# Single replacements in a nanobody against an IPExxxVDY family protein

A phenylalanine closes the chain of the target, an IPExxxVDY family protein from Flavobacteriaceae. With the isoleucine before it, it forms a hydrophobic tail in a site that also includes charged strands and a long N-terminal loop.

Target sequence: MQIHSLTLDDFSSSNYSLIGIHSTVEDYRLAYFLNLHLQLNLKRSKLDIDLKRKGIDAFFSLYEFTHNTTENSWYLISNYHKNKVVGNNLSLFSESQTVTYLLPERKKVDYFLKLEGDFNSVIINQTIEKINKISQVITSYSIDTNKLKSKESLIF

Starting nanobody sequence: EVQLVESGGGLVQAGGSLRLSCAASGFTLSLYRMDWYRQAPGKQRVVVASISTRGRPYYSNSVKGRFTISRDNAKNTVYLQMNSLKPEDTAVYYCAARRRGGVLGSENRYWGQGTQVTVSS

Predicted starting complex, target first:
């Protein structure tokens, strides 16, 4: 059975917002700062977001938190994965590195914060303002998901 | 061994409704994103609805507002409620299970055999 290409233009997003975050700190540290400044309880998911792109398996860290009463959900997602391949034989030792992005059209974004549920523009703007006050964050901003080519990567 | 079996297809008049079922065996449904695809004669197979591991539904623009995807993890079954059916909805409908995330490729996706839906004018 052959897999046909998915048509991303036909795939509507269901009730989520996306914030891009530029930060050089590690995923677990960013999750800690987000929990502190946004009063969340993001915890590392047991399962990363996985994908195969051009024959390369890639894994992207995922932290998640769902409010018990509202069922609004927050996800912190890494945008890149580095693969290393190490050879050990009589030829020259070489290390190759491939970088796979969750959203290749947004390579400069380090992390995504995905918000599912009842979030209006006021709440989104307030969230961005709070994130921008974190000293370890360079900047954050809302991403228009309608213009993304890789939307399916955000359905997990 | 993973197996997906679709049922509930048939012939229906335009404006009518059908409910498709996808019974899964060989894996725990709650750990997988579940999709419905359709393939019209001579056309590519395209996704029409997806439901995340947490039960969040996603729809193509062509079916949004008319189709409803749901899952019953206790019965290991996914449903597609199709209302206000149109002749252009005529296709073979396939259930698919895929690993969490945006994986594209046959190695990470399990398919059912499909069920025919025919909508007459």
């Amino acid at each position: 059975m052959q897999i046909h290409s998915l048509t991303l233009d036909d795939f509507s997003s269901s009730n989520y917002s996306l914030i891009g975050i530029h930060s050089t700190v590690e995923d677990y540290r960013l999750a800690y700062f987000l929990n502190l400044h946004l009063q969340l309880n993001l915890k590392r998911s047991k399962l990363d977001i996985d994908l195969k792109r051009k024959g390369i398996d890639a894994f992207f860290s995922l932290y998640e938190f769902t409010h018990n009463t509202t069922e609004n959900s927050w996800y912190l997602i890494s945008n890149y994965h580095k693969n290393k391949v190490v050879g050990n034989n009589l030829s020259l030792f070489s290390e190759s590195q491939t970088v796979t992005y969750l959203l290749p059209e947004r390579k400069k974004v380090d992390y995504f914060l995905k918000l599912e549920g009842d979030f209006n523009s006021v709440i989104i703007n307030q969230t961005i303002e709070k994130i921008n006050k974190i000293s370890q964050v360079i900047t954050s901003y809302s991403i228009d998901t309608n213009k993304l080519k890789s939307k399916e990567s955000l359905i997990f | 061994e993973v197996q997906l079996v679709e049922s509930g297809g048939g012939l229906v008049q335009a404006g009518g409704s059908l409910r498709l079922s996808c019974a899964a065996s060989g894996f725990t449904l709650s750990l997988y994103r579940m999709d419905w695809y359709r393939q019209a004669p001579g056309k590519q197979r395209v996704v029409v609805a997806s439901i995340s591991t947490r039960g969040r539904p996603y729809y193509s623009n062509s079916v949004k507002g008319r189709f409803t995807i749901s899952r019953d993890n206790a019965k290991n079954t996914v449903y597609l409620q199709m209302n206000s059916l149109k002749p252009e909805d005529t296709a073979v409908y396939y259930c698919a299970a895929r690993r969490r995330g945006g994986v594209l490729g046959s190695e990470n996706r399990y398919w059912g055999q499909g069920t025919q839906v025919t909508v007459s004018s």

All structures and outcomes here are predictions from a structural model, plausible but untested by experiment. Residues are numbered sequentially along each chain, not by an antibody scheme. Each trial makes one replacement in the current lead, the best binder up to that point, and only replacements that improve on it are carried forward.

## Trial 1: Y58K

Tyr58, in the binder's CDR2, rests against target Phe11, Tyr16 and Ile155 and hydrogen-bonds to Glu116. Replacing it with lysine is expected to hurt, and the starting design remains the current lead. The variant cannot be placed reliably on the target, so its contacts are unknown. A flexible, charged chain is probably a poor substitute for a ring among these hydrophobic groups.

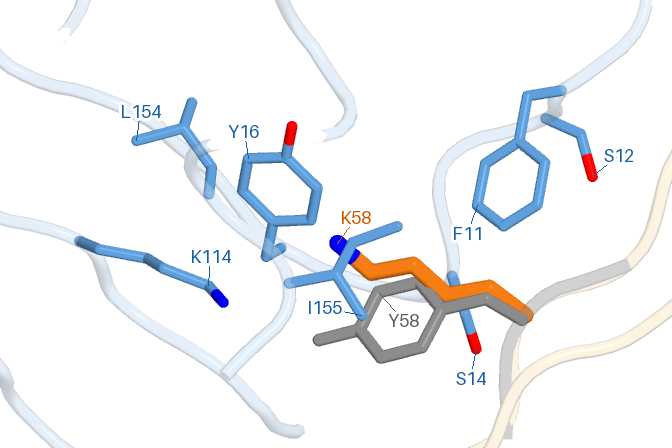
Y58K is laid onto the earlier pose near target Phe11, Tyr16 and Ile155, with the old side chain gray, the new one orange and target residues blue. Each close-up shows one of several predicted models, with close polar atoms joined by dashes; the discussion ignores those that don't recur across predictions.

## Trial 2: G102N

Asparagine replaces Gly102 of CDR3, which only grazes target Asp50, Leu51 and Glu152. The change is predicted to be tolerated and is not kept. The binder shifts, and Asn102 forms a backbone hydrogen bond with target Asp50. There seems to be room for a side chain here, although the new bond brings no net benefit.

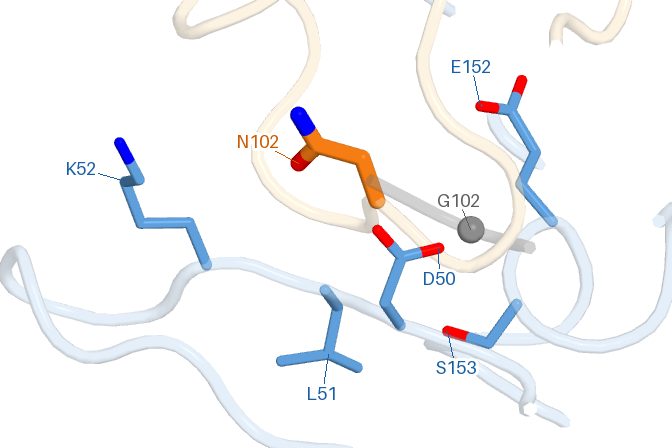
G102N is shown with target Asp50, Leu51 and Glu152.

## Trial 3: R33N

In CDR1, Arg33 lies against target Glu152 and Ile155, forming a salt bridge with the first and a hydrogen bond to the backbone of the second. Asparagine here gives a large predicted gain, and the variant becomes the current lead.

Asn33 keeps the bond to Ile155 but gives up the salt bridge. The pose moves, and binder Glu107 pairs with target Arg53. A likely explanation is that the shorter side chain lets the binder settle more comfortably against the target's tail, outweighing the lost charge pair.

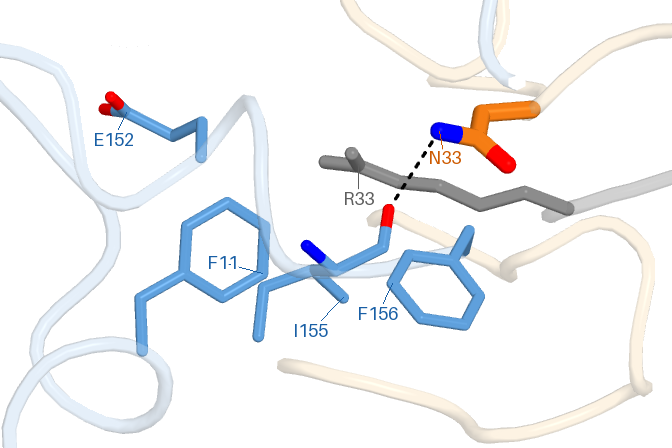
R33N is shown with target Glu152, Ile155 and Phe156.

## Trial 4: E107L

Glu107 of CDR3, now salt-bridged to target Arg53, is changed to leucine. This is expected neither to help nor to hurt. Leu107 only brushes target Lys52, and in the shifted pose binder Arg54 gains a hydrogen bond to target Thr66 while binder Asn33 loses its bond to the tail. The salt bridge may be worth little, or the rearrangement may offset its loss.

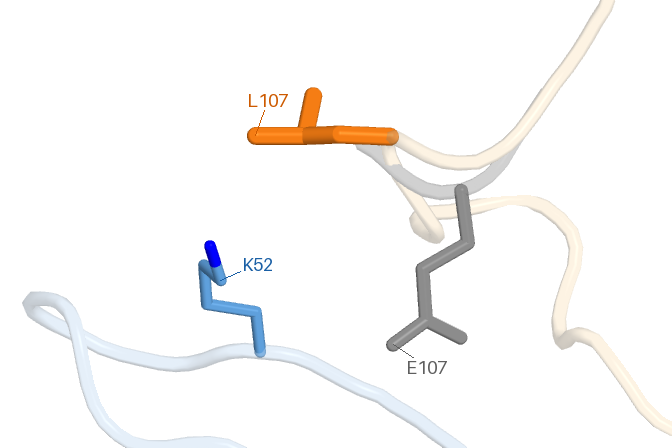
E107L appears beside target Lys52, with the old binder laid onto the new pose.

## Trial 5: Y59K

Tyr59 of CDR2 makes only glancing contact with target Asp10. Lysine in its place is predicted to be neutral. It touches Asp10 just as lightly and forms no salt bridge, which suggests that this side chain contributes little to the interface.

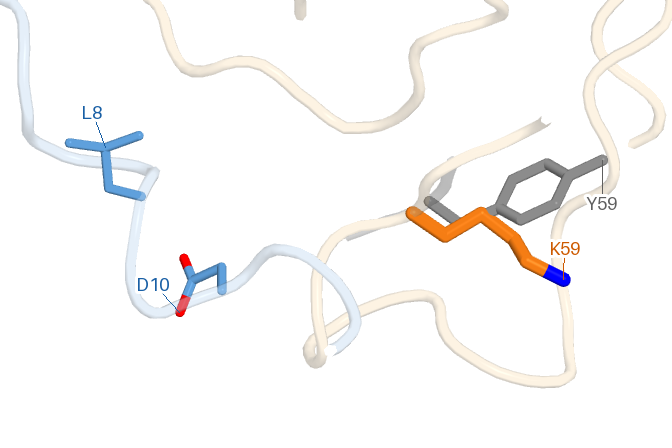
Y59K is shown with target Leu8 and Asp10.

## Trial 6: G101D

Gly101 of CDR3 uses its backbone to hydrogen-bond with target Ser153 and the backbone of Asp50. Aspartate here is predicted to be severely damaging and is discarded. No dependable pose emerges for the variant. Plausibly, a side chain crowds this close approach between backbones, and a negative charge beside target Asp50 may add repulsion.

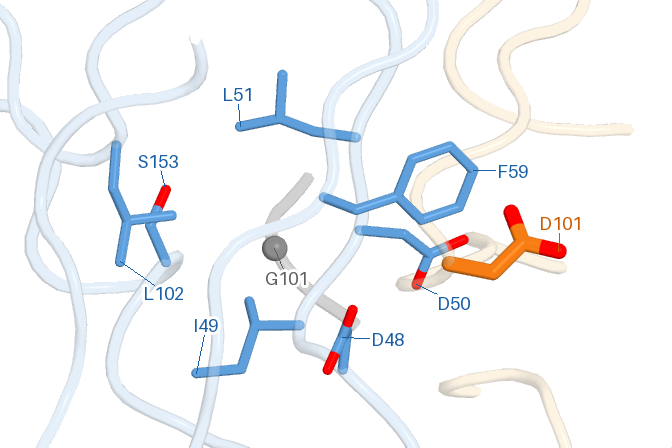
G101D is laid onto the earlier pose among target Asp48, Asp50 and Ser153.

## Trial 7: N33M

Methionine replaces Asn33, the CDR1 residue that hydrogen-bonds to the backbone of target Ile155. The result is a predicted loss, so asparagine stays. Met33 lies against target Ile155 and Phe156 without that bond, and binder Arg99 loses its packing against target Asp50 and Leu51. Since both arginine and methionine fare worse than asparagine, the position appears to suit a compact polar group, despite its hydrophobic neighbors.

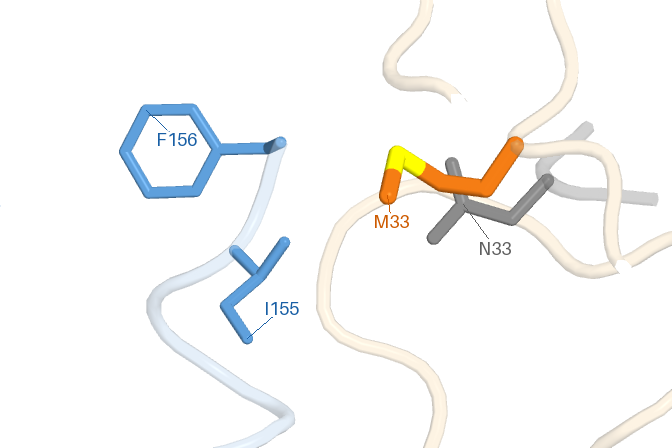
N33M is shown with target Ile155 and Phe156.

## Trial 8: S52G

Ser52 of the binder's CDR2 sits against target Phe156. Trimming it to glycine is predicted to be tolerated, with no advantage. Gly52 scarcely reaches the ring, while binder Arg56 gains contact with target Glu116. The serine contact is apparently modest or easily compensated.

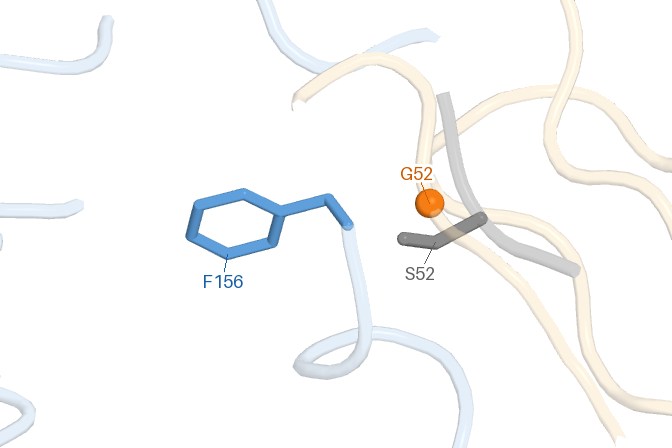
S52G is shown beside target Phe156.

## Trial 9: E107D

Aspartate shortens Glu107, the CDR3 partner of target Arg53, while preserving its charge. No appreciable change is predicted. Asp107 loses the salt bridge and merely skims target Lys52. Taken with the leucine variant, this suggests that the pair is dispensable, as salt bridges exposed to water often are.

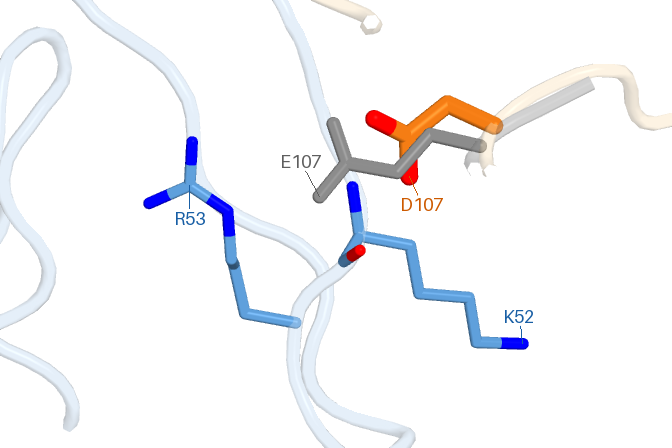
E107D is shown with target Lys52 and Arg53.

## Trial 10: R100T

Arg100 of CDR3 hydrogen-bonds to the backbones of target Leu47 and Asp48, and its own backbone bonds to Asp50. A threonine replacement is expected to hurt and is not adopted. Thr100 retains the Asp50 bond and touches target Ile49, but the binder moves, and its Gly101 loses the bonds to target Asp50 and Ser153. A short, branched, uncharged residue may distort the loop and complement this acidic stretch less well.

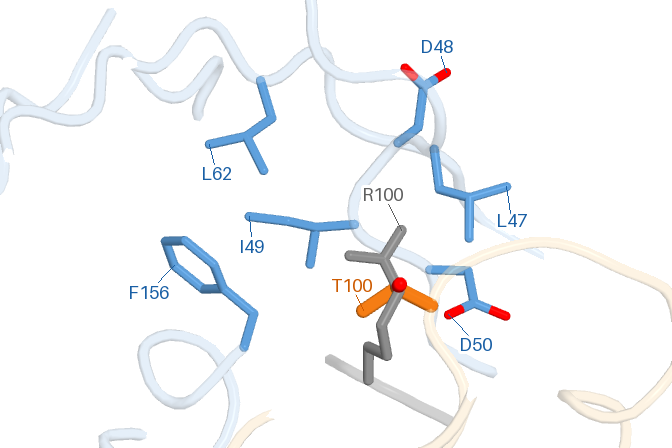
R100T is shown with target Leu47, Asp48, Ile49 and Asp50.

## Trial 11: L104D

Leu104 of CDR3, which contacts target Phe11 and Glu152, becomes aspartate. The replacement is predicted to be tolerated, leaving the current lead unchanged. Asp104 sits near the like charge of Glu152, while binder Val103 picks up contacts with target Ser150 and Glu152. The valine may compensate, but the contacts do not fully explain why the charge costs so little.

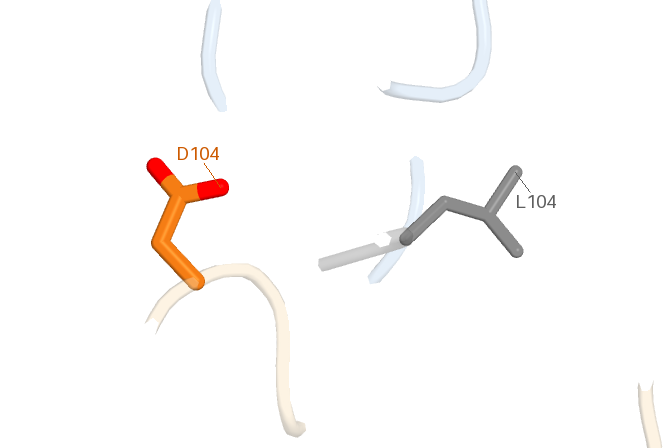
L104D is shown with the old binder laid onto the new pose and no target residue near enough to draw.

## Trial 12: L31V

Leu31 of CDR1 leans on target Leu47. Valine brings neither a predicted gain nor a loss. It touches the same leucine, so either aliphatic side chain seems adequate for this contact.

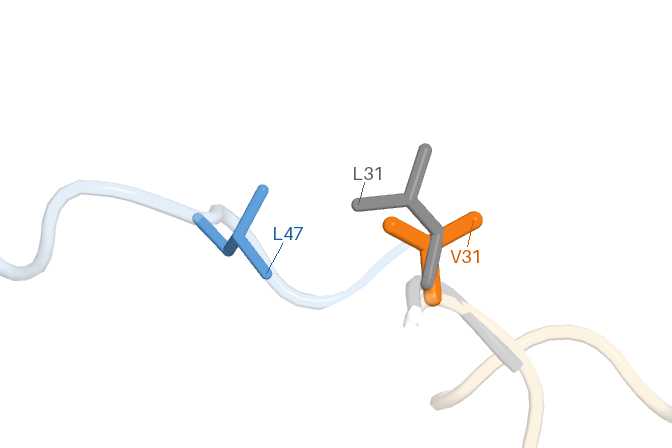
L31V is shown beside target Leu47.

## Trial 13: S52T

Threonine adds a methyl group to Ser52, the CDR2 residue against target Phe156. This is predicted to be advantageous, and S52T joins R33N in the current lead. Thr52 reaches both target Ile155 and Phe156, although binder Asn33 loses its hydrogen bond to Ile155. The methyl probably covers the hydrophobic tail in a way that neither serine nor glycine can.

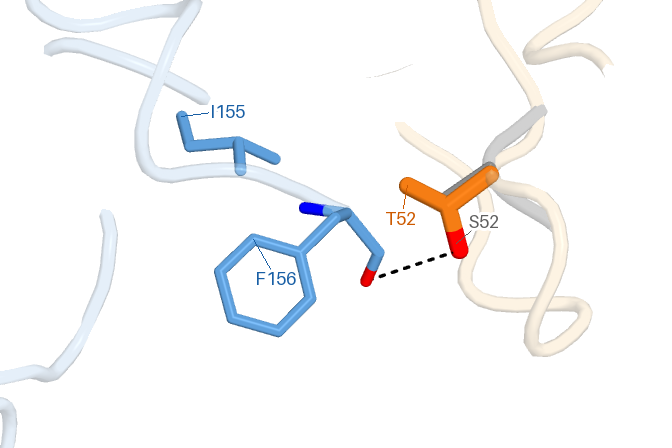
S52T is shown with target Ile155 and Phe156.

## Trial 14: Y58F

In the current lead, Tyr58 of CDR2 contacts target Asp10, Phe11 and Ile155. Removing its hydroxyl to give phenylalanine is expected to make little difference, and tyrosine is retained. Phe58 keeps the same partners. Set beside the lysine result, this points to the aromatic ring as the useful part of the residue.

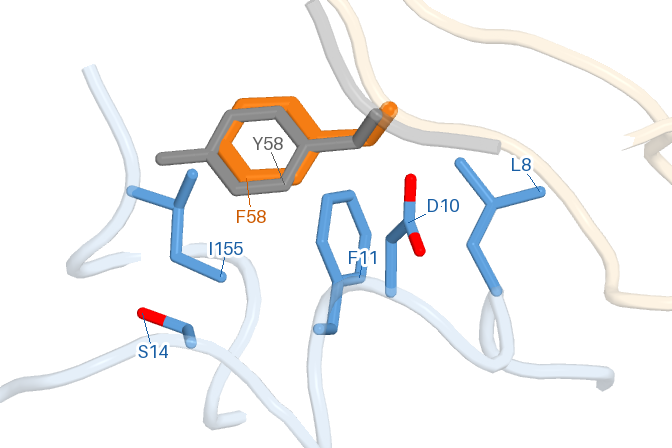
Y58F is shown with target Asp10, Phe11 and Ile155.

## Trial 15: R100K

Lysine replaces Arg100 of CDR3, which lies along target Leu47 and makes hydrogen bonds with Leu47, Asp48 and Asp50. The change is expected to help and is carried into the current lead.

Lys100 keeps only the contact with Leu47. As the pose shifts, binder Arg54 engages target Tyr75 and the backbone of Phe156, binder Arg56 bonds to the backbone of target Glu71, and binder Thr52 leaves the tail. Given the loss with threonine, a long, positively charged side chain seems preferred. Lysine may supply one without arginine's hydrogen-bonding demands, freeing CDR2 to find other partners.

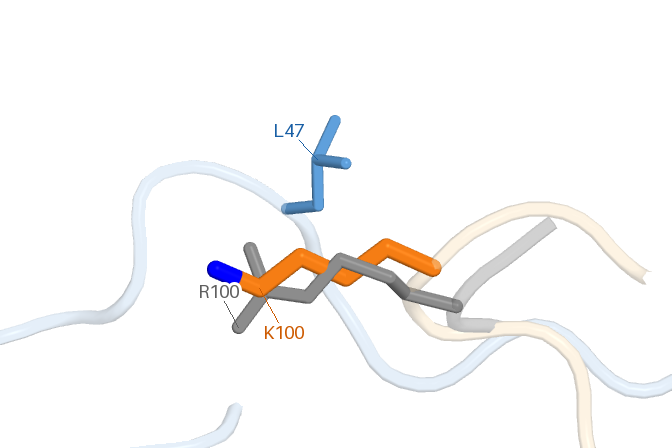
R100K appears beside target Leu47, with the old binder laid onto the new pose.

## Trial 16: G101W

Gly101 of CDR3, paired backbone to backbone with target Asp50, becomes tryptophan. A large predicted loss follows, and glycine stays. Trp101 preserves the backbone bond, adds a hydrogen bond to target Ser45, and contacts target Leu47, Ile49, Leu62, Glu64, Tyr75 and Phe156. Binder Arg54, however, loses its hold on Tyr75 and Phe156, so the ring may displace a more useful group. Because aspartate also fares badly, the simplest inference is that this position works best without a side chain.

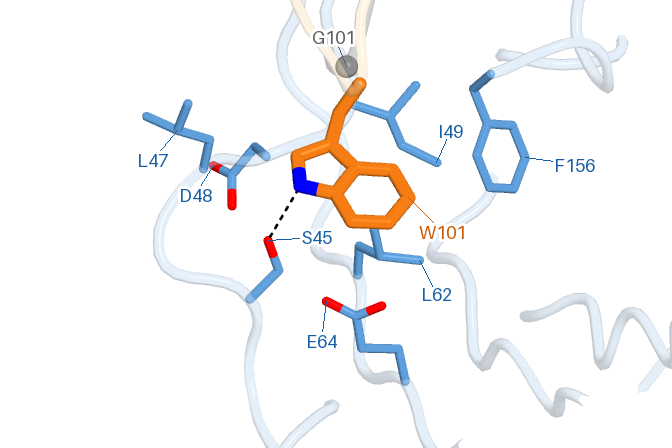
G101W is shown among target Ser45, Leu47, Ile49, Leu62, Glu64 and Phe156.

## Trial 17: G102T

Gly102 of CDR3 now lies at the fringe of target Asp50, Ile155 and Phe156. Threonine is predicted to be tolerated but no better. Thr102 touches and hydrogen-bonds to Asp50, while binder Arg56 loses its bonds to target Glu71 and Ser73. As with asparagine, a local gain seems to be balanced by changes elsewhere.

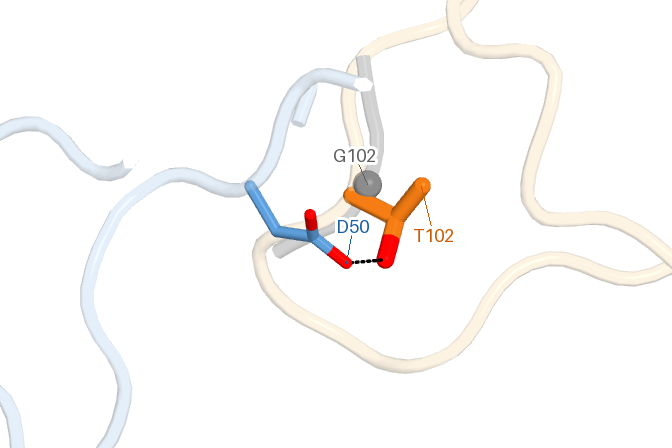
G102T is shown beside target Asp50.

## Trial 18: R99P

Arg99 of CDR3 forms a salt bridge with target Asp50 but also lies near the positive charge of target Lys52. With proline here, the predicted outcome is essentially unchanged, and the current lead stands. Pro99 makes no persistent contact with the target. Removing an attraction and a repulsion together may roughly cancel out.

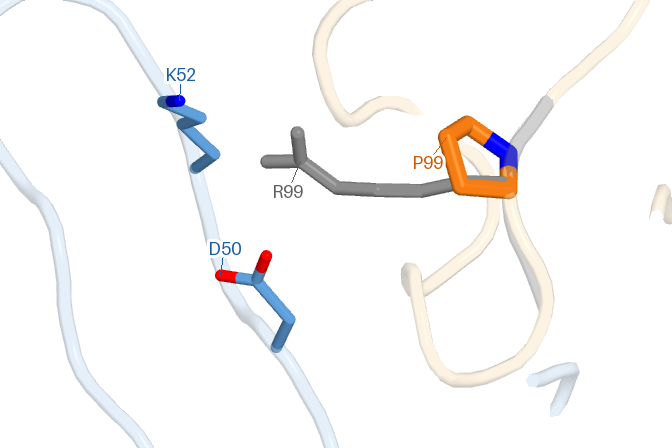
R99P is shown with target Asp50 and Lys52.

## The design carrying R33N, S52T and R100K

The best design overall combines R33N, S52T and R100K, for a large predicted gain over the start, and its interface is modelled with confidence.

Final sequence: EVQLVESGGGLVQAGGSLRLSCAASGFTLSLYNMDWYRQAPGKQRVVVASITTRGRPYYSNSVKGRFTISRDNAKNTVYLQMNSLKPEDTAVYYCAARRKGGVLGSENRYWGQGTQVTVSS

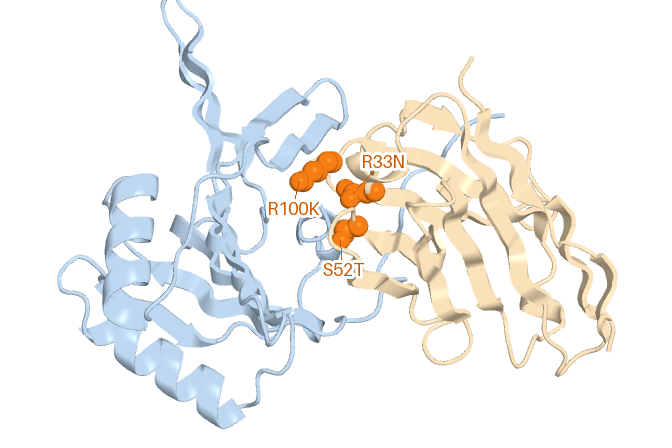
The whole final complex is shown with the target pale blue, the binder pale orange, and the R33N, S52T and R100K side chains as orange spheres.

## What the target asks of a binder

Around the target's Ile155 and Phe156 tail, the predictions favor compact binder residues: asparagine at position 33, the largest single improvement, and threonine at 52, although its direct contacts do not persist in the final pose. They favor an aromatic ring at binder position 58 against target Phe11 and Ile155. Along the target stretch from Leu47 to Asp50, they favor lysine at binder position 100, followed by a glycine whose backbone pairs with Asp50.

Several unvaried binder residues also carry the modelled interface. Arg54 and Arg56 form salt bridges with target Glu64 and Glu116, respectively, and the binder's framework residues Gln44, Arg45, Val47, Asn61 and Trp111 line the target's N-terminal loop. Binder positions 31, 59, 99, 102, 104 and 107 accept the replacements tried without benefiting from them.

The predictions disfavor long side chains at binder position 33, lysine at 58, threonine at 100 and, most strongly, aspartate or tryptophan in place of Gly101. Overall, they favor side chains that fit the space beside the target's tail and its Asp50 strand over those that merely add contacts or salt bridges.